Biochemist: The target is survivin, or baculoviral IAP repeat-containing protein 5, and the binder is a nanobody.

Target sequence: MGAPSLPRAWQLYLKDHRVSTFKNWPFLEGCACTPERMAEAGFIHCPTENEPDLAQCFFCFKELEGWEPDDNPIEEHKKHSSGCAFLSVKKQLEELTLSEFLKLDKERAKNKIAKETNSKQKEFEETASKVRCAMEQLAAL

Starting binder: QLQLVESGGGLVQAGGSMRLSCAASRNIGNLVMGWHRQAPGKQRELVAKIRGDRPTYADSVKGRFTISRDNTKNTVYLQMNSLKVEDTAVYYCAAKEQKGTYWYWGQGTQVTVSS

Co-folded model of the target and the binder:
């Protein structure tokens, strides 16, 4: 059930929507990390100029790049984000009760907040380091 | 905690060469190593990275710079040839996990290219 009125975040629970994000993906037929298998593992394609193979899990927001043809997307996902609850879901989306889905999506929302918080913390730490360095240079006058 | 210490920077005339070194406090065999630079008034930019034995370079330095690593010494090098005034910047050694996107940074070393 792919309803056009669903929020984008909820559309990404559908594998076919995740597959559709893979554009100019270099690992096609014959590779272990095809768009289909990347999407099965929860990934969407988020290319940048410097990281054209950047992929992000729609659920835990872990970003991975530097993919090789023999990489197994599920194994790489588990290795780098072992606590991702999406990896533990055994049912197809349409088999979930509303309660099960909302509990799952609450965890996704928490993951997004944690990702944003970690990013802000890193920005703060970098800025604090630059200010400390500048103050030390001024004190040397 | 991973510590990265750059050395080898300084003043050099345009057309000259310089080699930067980066000593890591831990094993770097499973890390992607790289060099970034930040010129005055500009954002930090990737110069070169090395994944296993596969280097990648920014277009502005291709053919002039060479990144290499010695995993037995936990050291990464940047050989810079045919230096231009535009290469003047603070050069940072950086490391990240194999498929990760977050870089751990060194303190930086100044490279100044005079005409």
């Amino acid at each position: 059930m792919g309803a056009p009125s669903l929020p984008r975040a909820w559309q990404l629970y559908l594998k076919d929507h995740r597959v559709s994000t893979f554009k100019n993906w270099p690992f096609l037929e014959g590779c272990a990390c095809t768009p289909e298998r990347m999407a099965e593992a929860g990934f969407i394609h988020c290319p940048t100029e410097n990281e054209p193979d950047l992929a992000q899990c729609f659920f835990c927001f872990k970003e991975l790049e530097g993919w090789e043809p023999d990489d197994n997307p599920i194994e790489e996902h588990k290795k780098h984000s072992s606590g991702c609850a999406f990896l533990s879901v055994k049912k197809q989306l349409e088999e979930l009760t509303l309660s099960e889905f909302l509990k799952l999506d609450k965890e996704r929302a928490k993951n997004k907040i944690a990702k944003e918080t970690n990013s802000k913390q890193k920005e703060f730490e970098e800025t604090a380091s630059k200010v400390r360095c500048a103050m030390e240079q001024l004190a040397a006058l | 905690q991973l510590q990265l210490v750059e050395s080898g920077g300084g003043l050099v005339q345009a057309g000259g060469s310089m080699r930067l070194s980066c000593a890591a406090s831990r094993n770097i065999g499973n890390l992607v190593m790289g060099w970034h630079r930040q010129a005055p008034g500009k954002q930090r930019e990737l110069v070169a990275k090395i994944r296993g034995d596969r280097p990648t370079y920014a277009d502005s330095v291709k053919g002039r710079f060479t990144i290499s690593r010695d995993n037995t010494k936990n050291t990464v090098y940047l050989q810079m040839n045919s230096l231009k005034v535009e290469d003047t910047a603070v050069y940072y050694c950086a490391a990240k996990e194999q498929k990760g996107t977050y870089w751990y940074w060194g303190q930086g070393t100044q490279v100044t290219v005079s005409s």

What is the site like?

Structural biologist: Largely acidic. The target presents Glu63 and Leu54 on strands, Glu51, Glu65, Trp67 and Asp71 in loops, and His80 and Lys122 on helices. Numbering runs sequentially along each chain, without an antibody scheme. All structures and binding changes here are computed, not measured.

Biochemist: Would K96R/Y102D bind any differently from the starting design?

Structural biologist: Yes, far more weakly, by prediction. In the binder's CDR3, Lys96 forms a salt bridge with target Glu65, and Tyr102 rests against target Lys122. The variant cannot be placed reliably, so its contacts are unknown. The start remains the incumbent.

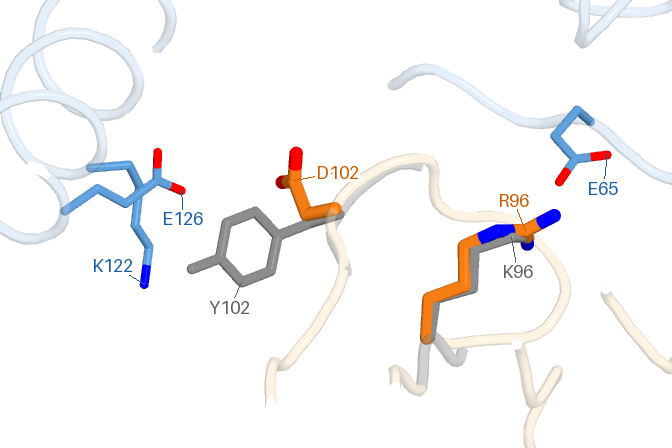
K96R/Y102D laid onto the earlier pose, with old side chains gray, new ones orange, and target Glu65, Lys122 and Glu126 blue. Dashes in these pictures mark polar contacts in a single prediction; some don't hold up in repeat predictions, and the text doesn't count them.

Biochemist: Does Y102D alone weaken the interaction?

Structural biologist: No, the modelled interaction tightens, and this becomes the incumbent. Aspartate replaces packing against target Lys122 with a salt bridge, a plausible gain from pairing opposite charges. That implicates K96R in the previous loss.

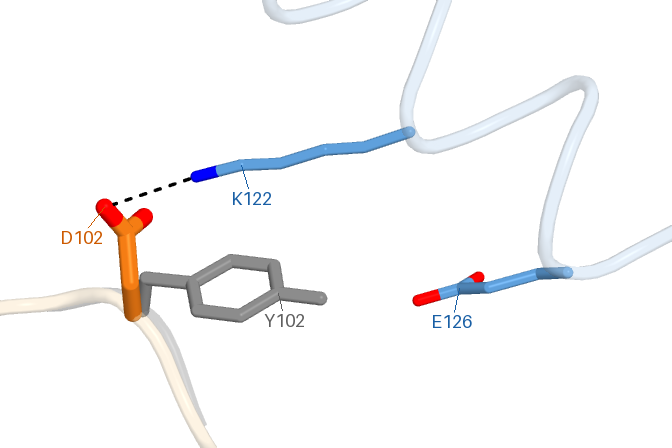
Y102D with target Lys122 and Glu126.

Biochemist: Judge G100H/T101N: does binding drop?

Structural biologist: Yes, it is predicted to drop. Binder Gly100 only grazes target Glu65, whereas histidine packs against and hydrogen-bonds to target His80. Binder Thr101 leans on target Glu63; asparagine hydrogen-bonds there and meets target Leu54. Binder Lys99 trades packing on target Glu76 for Gly66 and His80. These contacts don't explain the loss.

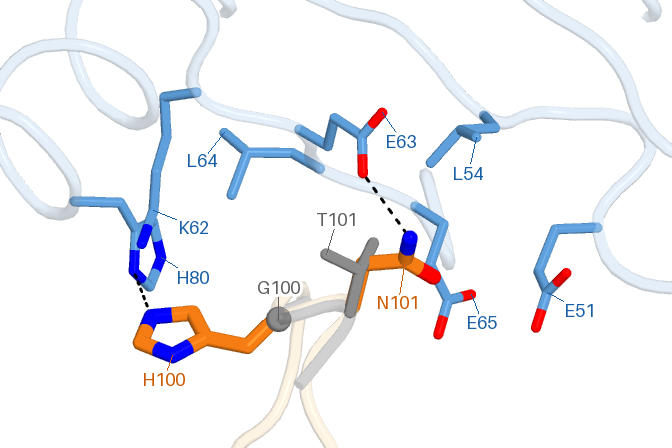
G100H/T101N with target Leu54, Glu63, Glu65 and His80.

Biochemist: Weaker or stronger: the binder with Q98Y/T101R?

Structural biologist: Weaker, in the model. The arginine bridges to target Glu51 and Glu63 and packs against Leu54, which looks favorable. Binder position 98 stays peripheral, brushing target Glu68 and His80 instead of Glu65. The cause is unclear.

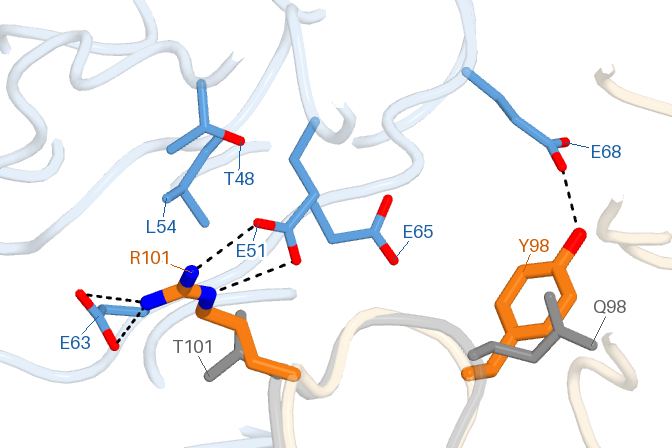
Q98Y/T101R with target Glu51, Leu54, Glu63 and Glu68.

Biochemist: Would K99P/T101R bind any differently from the incumbent?

Structural biologist: Yes, it is expected to bind more weakly. The arginine bridges as before, but proline loses binder Lys99's salt bridge to target Asp71 and backbone hydrogen bond to target Glu65. Proline has neither a charge nor a backbone NH, which may matter. Neighbors shift too: binder Asp102 loses target Lys122, while binder Glu97 pairs with target Lys79.

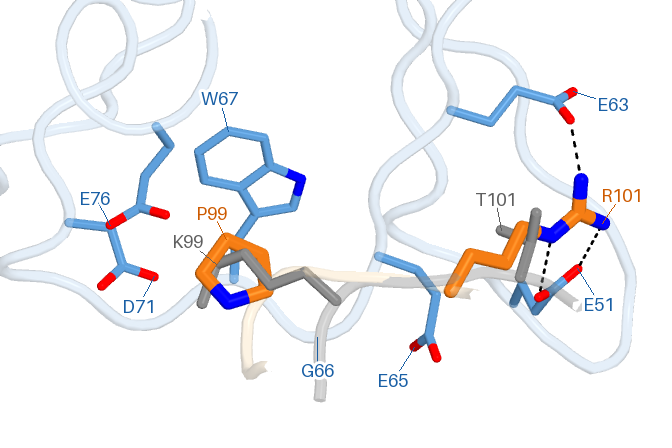
K99P/T101R with target Glu51, Glu63, Glu65 and Asp71.

Biochemist: Does K99S/D102Q weaken the interaction?

Structural biologist: Yes, the predicted weakening is large, and no dependable pose emerges. Both replacements are neutral, so losing the salt bridges to target Asp71 and Lys122 is a likely cause.

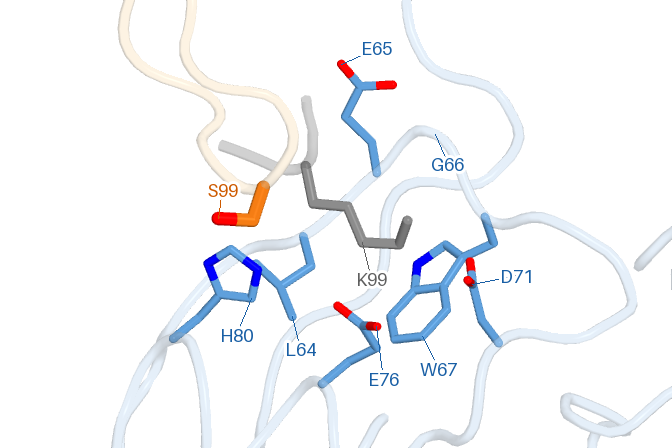
K99S laid onto the earlier pose, with target Trp67, Asp71 and Glu76.

Biochemist: Judge R51Y/Q98S: does binding drop?

Structural biologist: Yes, computed binding drops. Arg51, in the binder's CDR2, pairs with target Glu65, whereas tyrosine merely skims target Glu68. The serine makes no lasting contact. I suspect the lost charge pair, though the substitutions aren't separated.

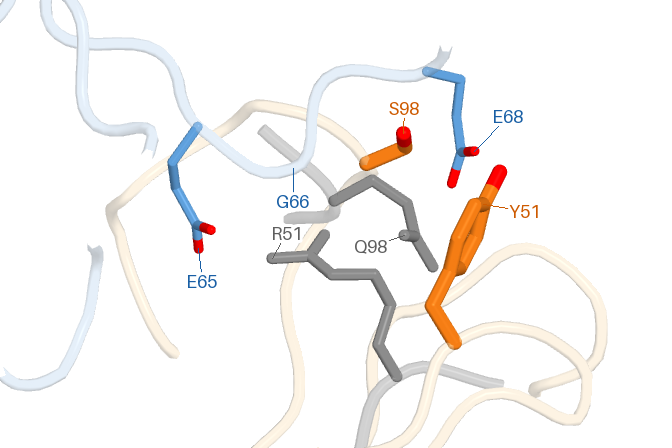
R51Y/Q98S with target Glu65, Gly66 and Glu68.

Biochemist: Weaker or stronger with G100N/T101R?

Structural biologist: Stronger, by prediction, and both substitutions join Y102D in the incumbent. Asparagine adds a hydrogen bond to target His80 that glycine lacks, and arginine again bridges target Glu51 and Glu63. T101R also appears in losing designs, so the accompanying substitution evidently matters.

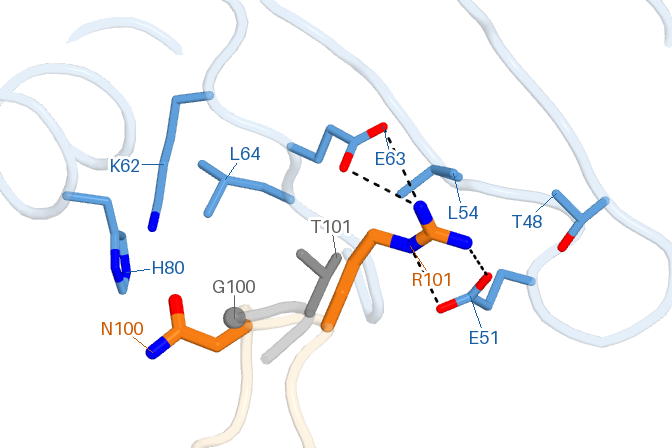
G100N/T101R with target Glu51, Leu54, Glu63 and His80.

Biochemist: Would R54I/N100I bind any differently from that incumbent?

Structural biologist: Yes, more strongly in the model, so both carry forward. Binder Ile100 packs against target His80 in place of the hydrogen bond. Binder Ile54 has no steady contact, giving up arginine's salt bridge to target Glu68, and binder Lys99 loses its packing against target Leu64. Nonpolar contact with the histidine ring may outweigh those losses, but neither substitution can be credited alone.

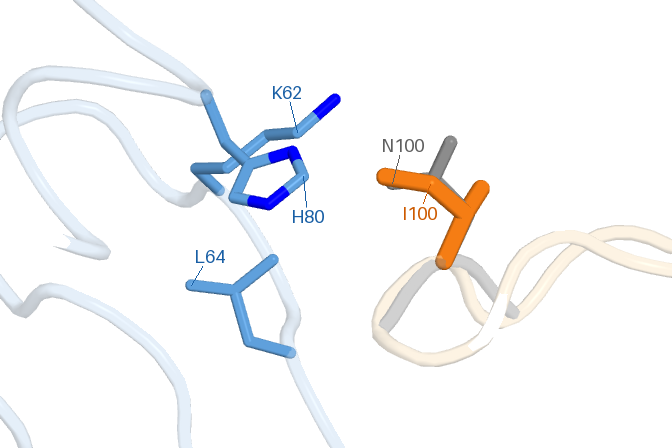
N100I with target Lys62, Leu64 and His80.

Biochemist: Does I100D/R101Y weaken the interaction?

Structural biologist: Yes, it greatly weakens the modelled interaction. Aspartate exchanges packing on target His80 for a salt bridge to target Lys62. Tyrosine lies against target Glu51, Leu54 and Glu63, adding a backbone hydrogen bond but losing arginine's charge pairing. Binder Lys49 also loses its hydrogen bond to target Asn50's backbone. The new contacts apparently cannot compensate.

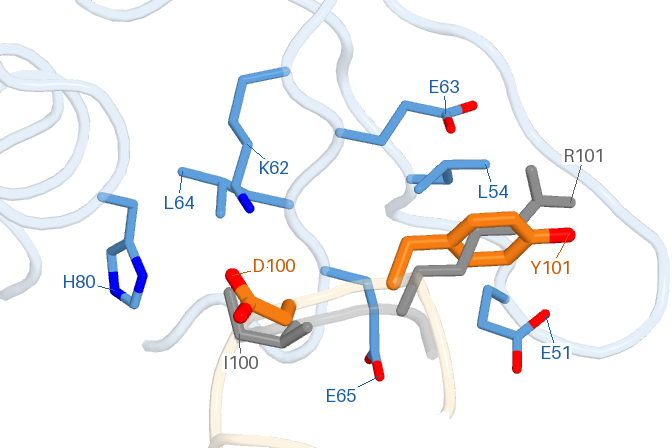
I100D/R101Y with target Glu51, Lys62, Glu63 and His80.

Biochemist: Judge K96F/R101E: does binding drop?

Structural biologist: Yes, predicted binding drops sharply, with no trustworthy pose. Phenylalanine cannot keep lysine's salt bridge to target Glu65, and glutamate would presumably be repelled by target Glu51 and Glu63.

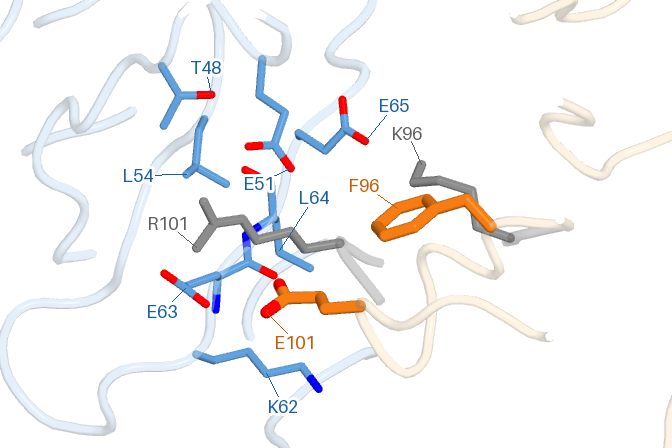
K96F/R101E laid onto the earlier pose, with target Glu51, Glu63 and Glu65.

Biochemist: Weaker or stronger with R101Y alone?

Structural biologist: Far weaker, as computed. Tyrosine packs against target Glu51, Leu54, Glu63 and Glu65, but arginine's salt bridges are gone, and a new one from binder Lys49 to target Glu51 doesn't rescue it. Packing seems a poor substitute for charge here.

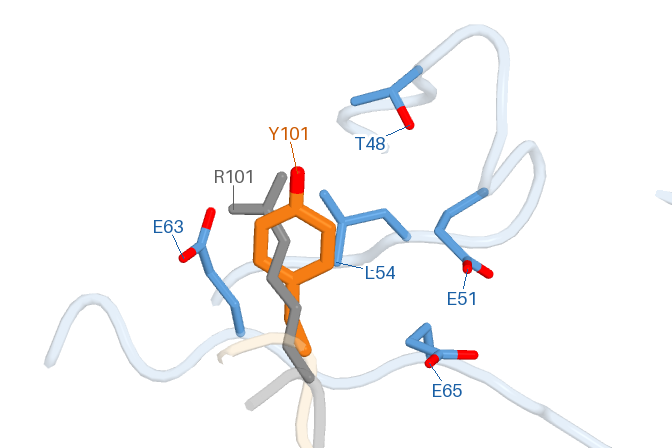
R101Y with target Glu51, Leu54, Glu63 and Glu65.

Biochemist: Would K49T/R101K bind any differently from the incumbent?

Structural biologist: Yes, far more weakly by prediction, and its placement is uncertain. Threonine may be too short to reach target Asn50's backbone. Lysine keeps the charge but may not span target Glu51 and Glu63 as arginine's broad guanidinium does. Either could be responsible.

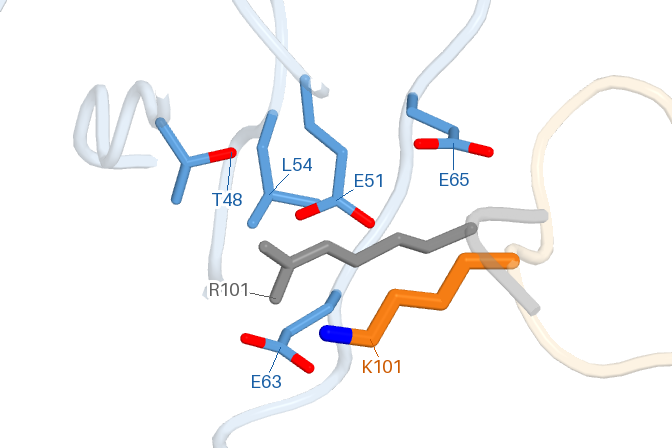
R101K laid out with target Glu51, Leu54 and Glu63.

Biochemist: Does R101H weaken the interaction?

Structural biologist: Yes, it weakens the predicted interaction. Histidine sits against target Glu51, Leu54 and Glu63 and hydrogen-bonds to Glu65, while binder Arg44 gains a salt bridge to target Glu126. Being shorter and mostly neutral, histidine probably cannot replace arginine's charge pairing.

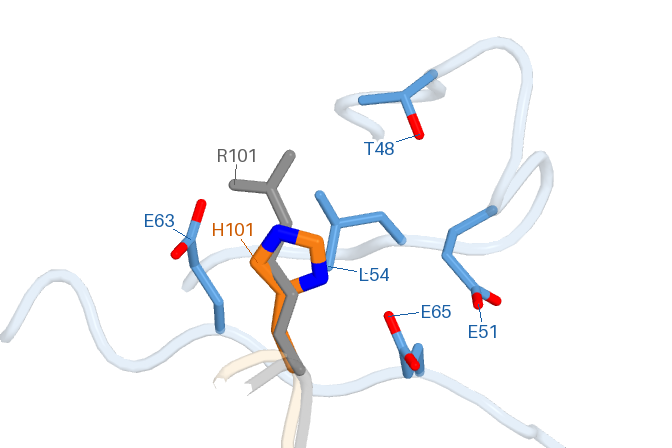
R101H with target Glu51, Leu54, Glu63 and Glu65.

Biochemist: Judge K99I/D102E: does binding drop?

Structural biologist: Yes, modelled binding drops steeply, leaving no reliable pose to inspect. Isoleucine cannot pair with target Asp71 as lysine does, and glutamate keeps aspartate's charge but changes its reach toward target Lys122. Their effects can't be separated.

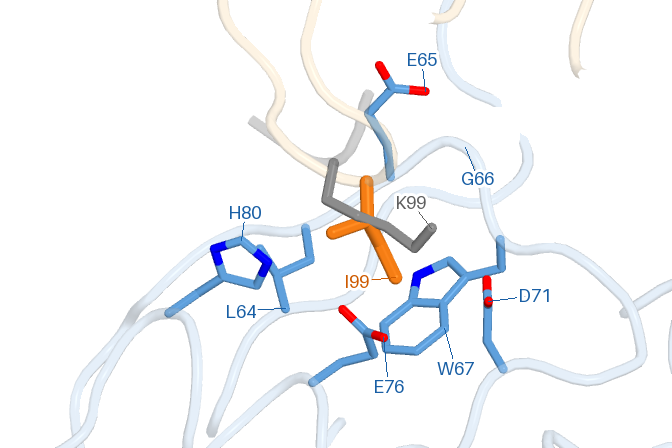
K99I laid onto the earlier pose, with target Trp67, Asp71, Glu76 and His80.

Biochemist: Which design is best overall?

Structural biologist: The one carrying R54I/G100I/T101R/Y102D. It is predicted to bind far better than the start, with moderate confidence in its interface.

Its sequence: QLQLVESGGGLVQAGGSMRLSCAASRNIGNLVMGWHRQAPGKQRELVAKIRGDIPTYADSVKGRFTISRDNTKNTVYLQMNSLKVEDTAVYYCAAKEQKIRDWYWGQGTQVTVSS

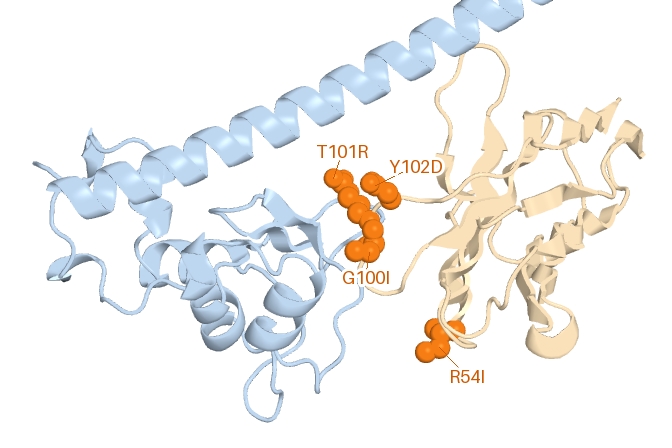
The whole final complex, target pale blue and binder pale orange, with side chains that differ from the start as orange spheres.

Biochemist: So what does this target want from a binder?

Structural biologist: The predictions favor positive side chains facing its carboxylates: binder Arg51 and Lys96 at target Glu65, binder Lys99 at target Asp71, and binder Arg101 across target Glu51 and Glu63. Single substitutions support that last arginine, and also binder Asp102 opposite target Lys122. With less direct evidence, the predictions favor nonpolar binder Ile100 against target His80 and keeping binder Lys49's hydrogen bond to target Asn50, while binder Arg54's salt bridge appears dispensable. They disfavor neutralizing or reversing the central positive charges, and even designs that swap lysine and arginine at binder position 96 or 101 fare badly, suggesting that shape matters alongside charge.